Side-chain changes in a minibinder against RecX

The target was the regulatory protein RecX from Bacteroidales.

Target sequence: MLKRSTPLTYENALSRAAGLCAKCEQCSPDILKKLNGWGLTASDAARVIRRLEELNFLDDVRFAKAYAHDKLHFSGWGRRKIQQGLWLKRLPNSVVEQAFEDFDEEDEVLAYSEIAKKVIKTKIRQLKEWPLSRESKLKVVKFAMGRGFEYPLVVSIMRELQKSDEK

Starting binder sequence: SEYKRLDRSFVKDLIRLDDLVNQVDNGDDLSDAERAGLKAEIHVLAQKISNKLDRLNLLADEMAAKGISPDDD

Here is the predicted structure of the unmutated complex.
Amino acid sequence: MLKRSTPLTYENALSRAAGLCAKCEQCSPDILKKLNGWGLTASDAARVIRRLEELNFLDDVRFAKAYAHDKLHFSGWGRRKIQQGLWLKRLPNSVVEQAFEDFDEEDEVLAYSEIAKKVIKTKIRQLKEWPLSRESKLKVVKFAMGRGFEYPLVVSIMRELQKSDEK
Amino acid sequence: SEYKRLDRSFVKDLIRLDDLVNQVDNGDDLSDAERAGLKAEIHVLAQKISNKLDRLNLLADEMAAKGISPDDD
């Protein structure tokens, strides 16, 4: 790192940043950090970002949607935790709100509920207690909400699991 | 121990939220006004709980990045 004392040119930085975007979705705050680390002036870094956007290599809404999808389906995060992750990347609220537009699709609504249910079942199994005491129910609710799932959904799932077992 | 104090506060709020939800669920005799009041209180408390949880998650992530256990806060 420190052996490279000469900043990247605009063209070389653009090429390298485009390569990163081609490998996986990137957000503009993360690319800006890399451009600054490569020694670009603020003016040249802004030019690179604008050009990447013009070429569709970079799109913060597209990034946020991919992030939300991946965190839900592969990390088991609910909406609240995903939002927090996007805010920590310094994405503006308008972008963060758009990250969840696809969550309204029927198949994603069902997947969201099923993933929440899986998270809850895993925690219940770890407690090795059935039927759950009130204290243990609240531990499960706390855990599921900590993964970002909404309280009404969590309670609805807990009731469903309790009724299913009673049959 | 900011994390521990906030965690205890979160658990107390969650217990209260559970109690309010049970009152609505078991309240076939509630008037419309009583039911609306309980639901409004539930809404406010749920927002407060969500905000506390966001802060707890941030504190836990910061402690993990520094190698600090939440118990040692």

All structures and outcomes described here were predicted by computation, and none was measured.

1. The first round changed isoleucine 15 to tyrosine in the binder's first helix, where isoleucine had rested against target Leu138. The variant was predicted to bind far better than the start and became the reference, the design on which further changes were made and judged. Tyr15 kept that contact, packed against target Arg134 and hydrogen-bonded to it through the binder backbone. The gain may have reflected better seating of the helix rather than the ring itself.

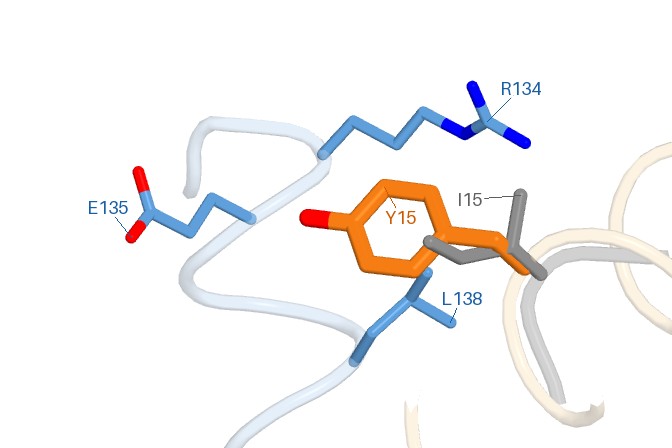
Isoleucine 15 to tyrosine, with the old side chain gray, the new one orange, and target Arg134, Glu135 and Leu138 blue. These views use one predicted model apiece and draw its polar contacts as dashes; some don't hold up in repeat predictions, and the text doesn't count them.

2. Binder aspartate 18, which formed salt bridges with target Arg134 and Lys137 and touched Leu138, was changed to serine. Predicted binding was far worse, and the binder could not be placed reliably. A short, neutral side chain probably could not replace a carboxylate lying between two positive charges.

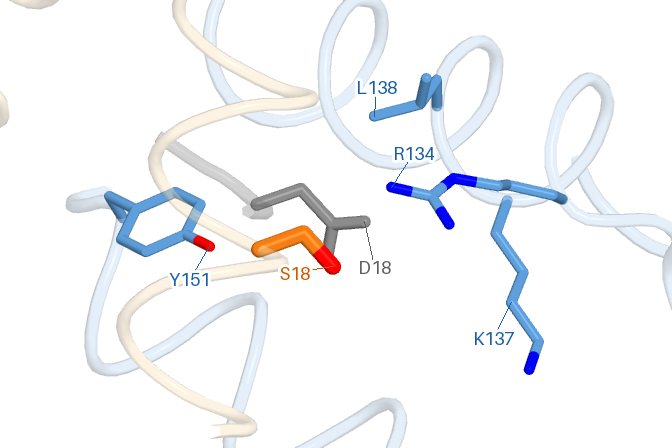
Aspartate 18 to serine, beside target Arg134, Lys137 and Leu138.

3. In the binder's second helix, aspartate 54 was changed to glutamine. The aspartate had made a salt bridge with target Arg80 and a backbone hydrogen bond to Gln84. Predicted binding was about the same, so the reference stood. Gln54 kept the hydrogen bond and packed against Gln84, while binder Ser50 gained a hydrogen bond to Arg80, perhaps offsetting the lost charge pair.

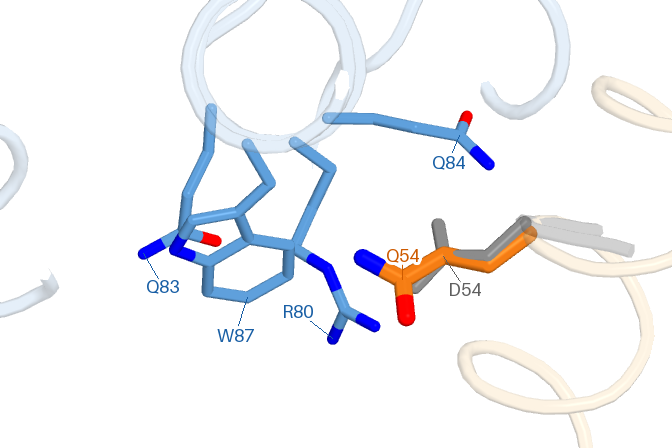
Aspartate 54 to glutamine, near target Arg80 and Gln84.

4. This round changed binder phenylalanine 10 to tyrosine, at a first-helix site lying against target Lys142. The design was predicted to bind much worse. Tyr10 still touched Lys142 and binder Ser50 gained a backbone hydrogen bond to target Arg80, but binder Leu14 lost contact with target Leu138, Val141 and Tyr151. Accommodating the hydroxyl may have shifted the helix off this hydrophobic patch.

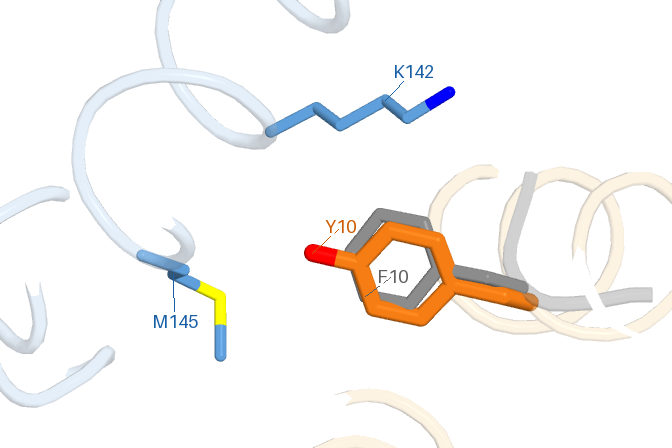
Phenylalanine 10 to tyrosine, with target Lys142 and Met145.

5. Binder asparagine 51, hydrogen-bonded from the second helix to target Arg80, was changed to aspartate. This made little difference to predicted binding and was not retained. A salt bridge replaced the hydrogen bond, its attraction possibly balanced by the cost of stripping water from a charged group.

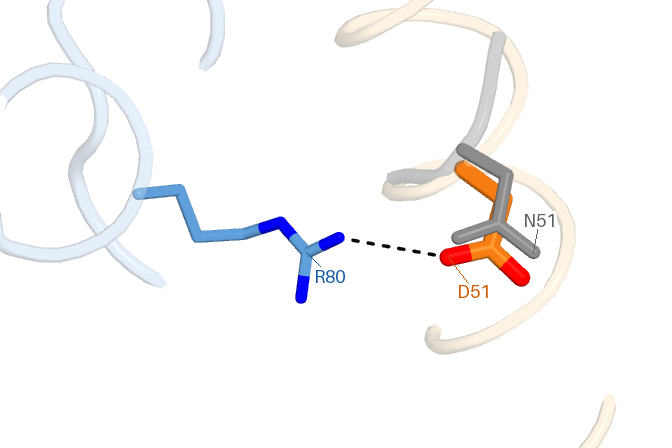
Asparagine 51 to aspartate, beside target Arg80.

6. Binder tyrosine 15, which lay against target Arg134 and Leu138, was changed to arginine. The variant was predicted to bind worse. Arg15 kept the backbone hydrogen bond and the Leu138 contact and formed a salt bridge with target Glu135, but no longer packed against Arg134. Placing a positive charge beside Arg134 probably cost more than the bridge returned.

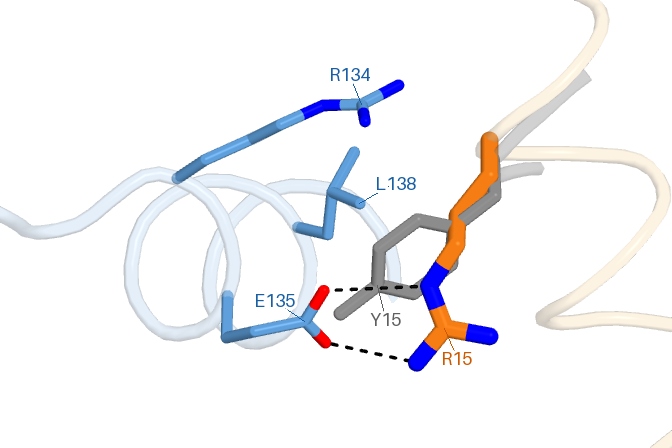
Tyrosine 15 to arginine, with target Arg134, Glu135 and Leu138.

7. Leucine 58, which touched target Leu88 from the binder's second helix, was changed to phenylalanine. With predicted binding essentially unchanged, leucine stayed. The ring lost the Leu88 contact and only grazed target Gln84, suggesting that this position contributed little.

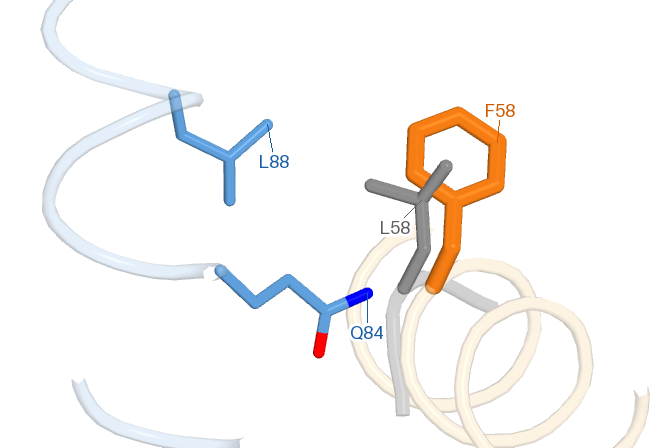
Leucine 58 to phenylalanine, near target Gln84 and Leu88.

8. Binder aspartate 18, the salt-bridge partner of target Arg134 and Lys137, was changed to methionine. This design was predicted to bind far worse, and no dependable arrangement of the complex emerged. Since a long hydrophobic side chain served no better than serine, negative charge was the likely requirement.

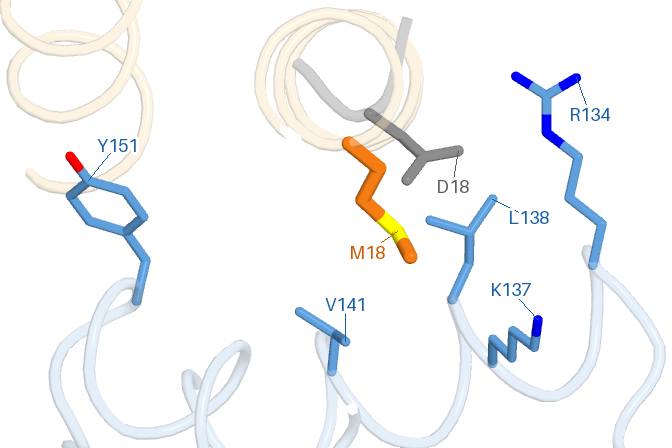
Aspartate 18 to methionine, with target Arg134, Lys137, Leu138 and Val141.

9. In the binder's second helix, leucine 53 was changed to phenylalanine. Leucine had sat against target Met145 and Gly146. Predicted binding fell sharply, and the binder's placement became uncertain. The rigid ring was probably too large for so close an approach to the target helix.

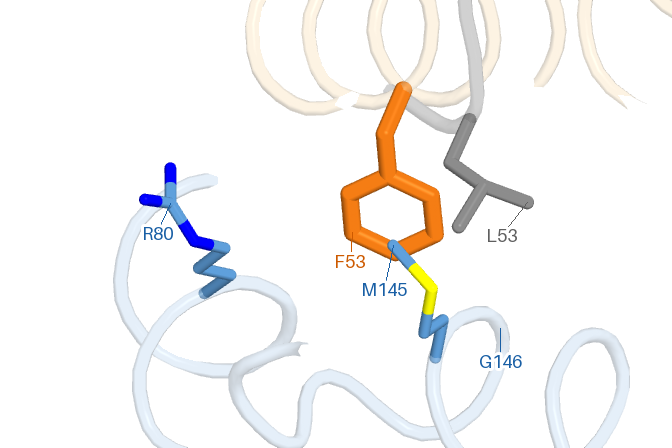
Leucine 53 to phenylalanine, near target Arg80, Met145 and Gly146.

10. At the same site against target Met145 and Gly146, binder leucine 53 was changed to valine. Predicted to bind far better, this variant became the reference. Val53 touched only Met145, so added contact did not explain the gain. The shorter side chain may have relieved crowding while keeping the site hydrophobic.

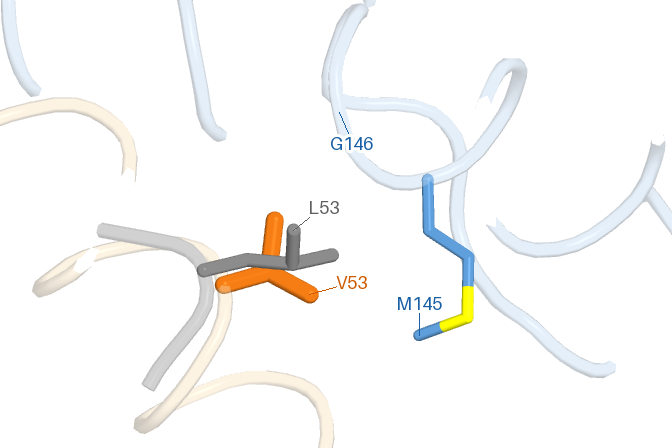
Leucine 53 to valine, beside target Met145 and Gly146.

11. Binder asparagine 57, a second-helix residue hydrogen-bonded to the backbone of target Gly146, was changed to tyrosine. Binding was predicted to be much worse. Tyr57 packed against target Arg80, Lys81, Gln84 and Gly146 and hydrogen-bonded to the backbone of Met145, Gly146 and Gly148. Binder Leu14, however, lost target Leu138 and Val141, suggesting that the ring gained its contacts by displacing the first helix.

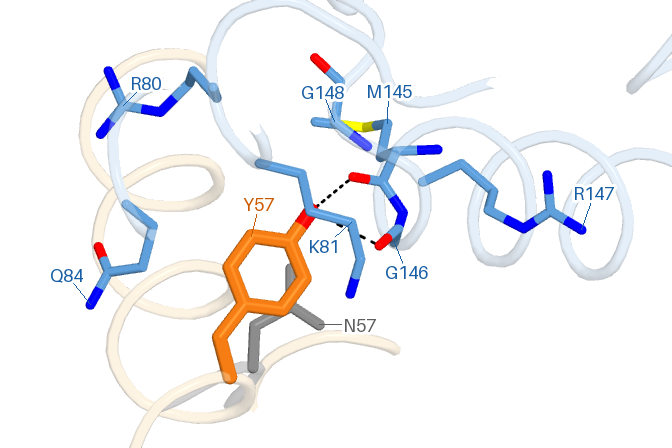
Asparagine 57 to tyrosine, among target Arg80, Lys81, Gln84 and Met145 to Gly148.

12. This round changed binder tyrosine 15 to glutamate, replacing the ring that met target Arg134 and Leu138. The variant was predicted to bind far worse and could not be positioned with confidence. Although Arg134 offered a possible partner, the carboxylate may have been poorly tolerated beside target Glu135 and the hydrophobic Leu138.

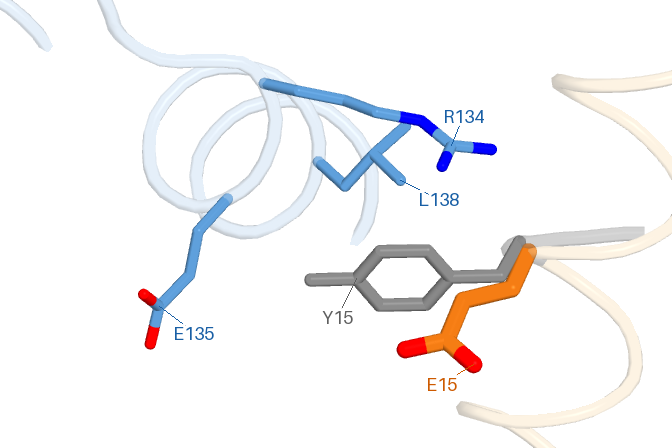
Tyrosine 15 to glutamate, laid onto the earlier design's pose, with target Arg134, Glu135 and Leu138.

13. Isoleucine 49, which contacted target Met145 from the binder's second helix, was changed to alanine. The resulting design was predicted to bind better and became the reference. Ala49 only brushed Met145, but binder Phe10 now packed against it, while binder Leu14 lost target Leu138. Removing bulk plausibly let Met145 settle between the two binder helices.

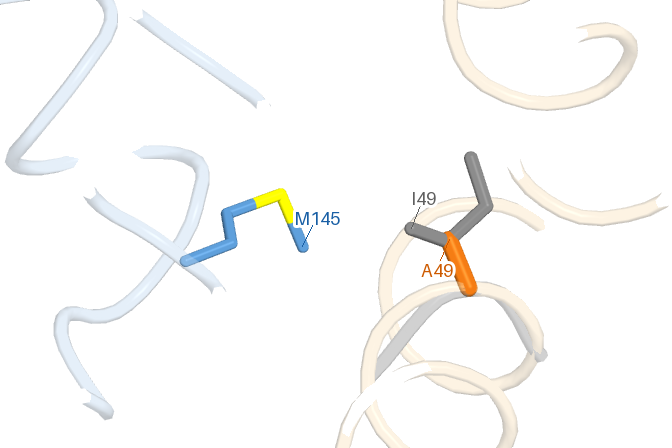
Isoleucine 49 to alanine, beside target Met145.

14. Binder proline 70, a loop residue without any persistent target contact, was changed to aspartate. Predicted binding hardly moved, and proline was kept. Aspartate likewise found no regular partner, presumably lying too far away for its charge to matter.

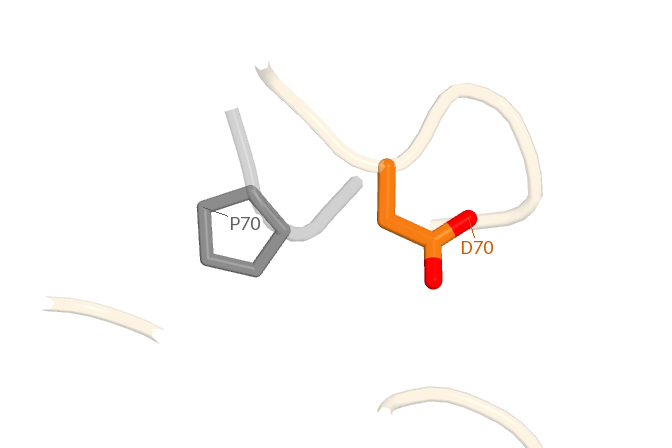
Proline 70 to aspartate, with no target residue close enough to be drawn.

15. Binder aspartate 54, bridged to target Arg80 and hydrogen-bonded through its backbone to Gln84, was changed to glutamate. The variant was predicted to bind about as well as the reference and was not adopted. Glu54 preserved both interactions and packed against both residues. Together with the glutamine result, this suggested a site tolerant of different polar side chains.

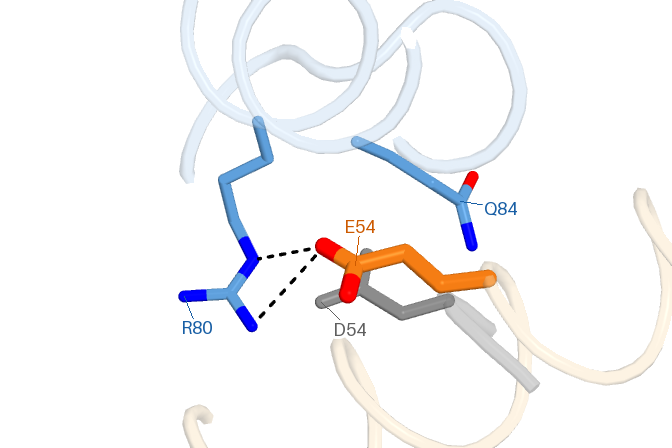
Aspartate 54 to glutamate, with target Arg80 and Gln84.

16. Binder alanine 49, in marginal contact with target Met145, was changed to arginine. A large loss of binding was predicted. Arg49 made no lasting target contact, and binder Leu14 separated from target Val141. The long, charged side chain probably disturbed the close fit that alanine had allowed.

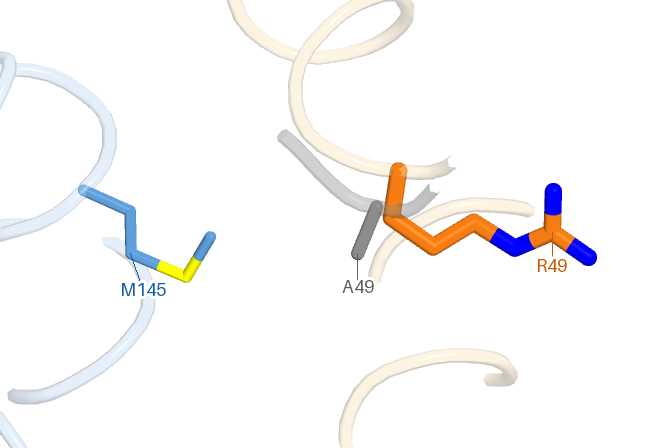
Alanine 49 to arginine, near target Met145.

17. In the binder's first helix, leucine 17 was changed to phenylalanine where it leaned on target Tyr151. The design was predicted to bind far worse. Phe17 still met Tyr151, but binder Ala46 no longer did, and binder Leu14 lost target Val141. The larger ring seemed to hold neighbouring surfaces apart.

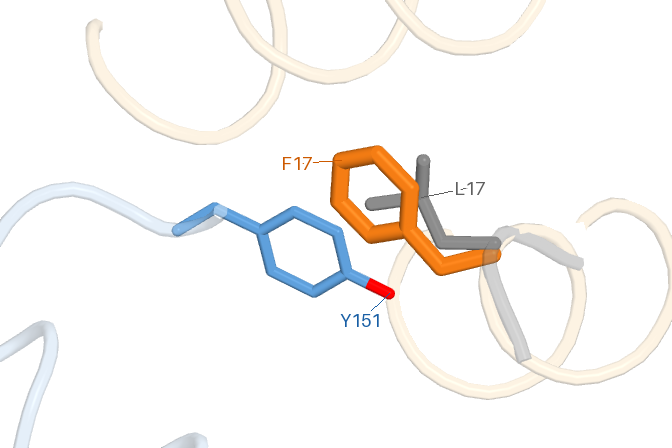
Leucine 17 to phenylalanine, beside target Tyr151.

18. Binder tyrosine 15, packed against target Arg134 and Leu138, was changed to valine. Predicted binding was comparable, and tyrosine remained. Val15 lost both packing contacts but kept the backbone hydrogen bond to Arg134. An uncharged residue compatible with that bond therefore appeared sufficient, at least in this reference, although the contacts did not explain why the similar isoleucine had lacked the bond.

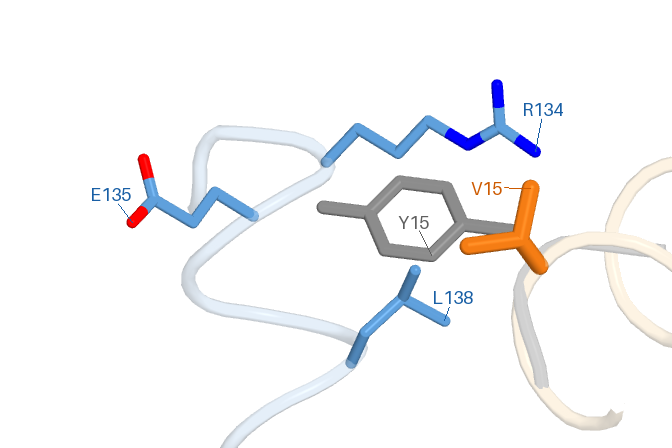
Tyrosine 15 to valine, with target Arg134, Glu135 and Leu138.

The best design overall combined isoleucine 15 to tyrosine, leucine 53 to valine and isoleucine 49 to alanine. It was predicted to bind far better than the start, with a confidently modelled interface.

Final binder sequence: SEYKRLDRSFVKDLYRLDDLVNQVDNGDDLSDAERAGLKAEIHVLAQKASNKVDRLNLLADEMAAKGISPDDD

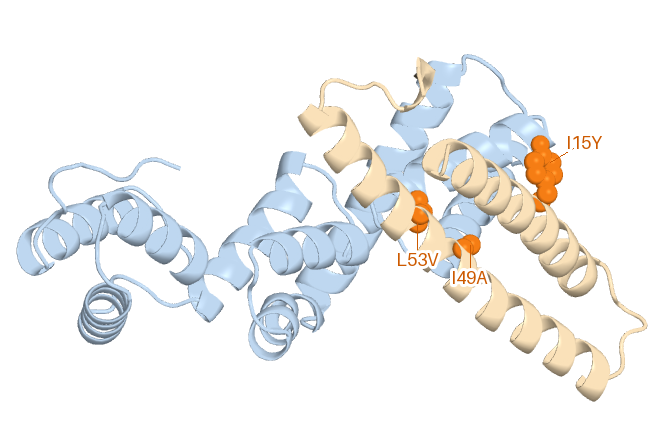
The whole final complex, with the target pale blue, the binder pale orange and side chains that differ from the start as orange spheres.

The predictions favored a closely fitted hydrophobic centre bordered by acidic residues. On the binder's first helix, Phe10, Leu14 and Leu17 covered target Val141, Lys142, Met145 and Tyr151. Binder position 18 appeared to need its carboxylate for target Arg134 and Lys137, whereas position 15 did best with uncharged tyrosine or valine. Binder Asp7, Asp19 and Asp25 paired with target Lys142, Arg134 and Arg159, respectively, but were never varied. On the second helix, small nonpolar residues were favored at 49 and 53, facing target Met145, as was asparagine at 57, facing target Gly146. Binder positions 51, 54, 58 and 70 tolerated the alternatives tried.

The changes to avoid, according to these predictions, were removing the charge at binder position 18, introducing one at 15, and adding bulk at 10, 17, 49, 53 or 57. Larger side chains repeatedly came with the loss of binder Leu14's contact with target Val141, even when they made new contacts of their own.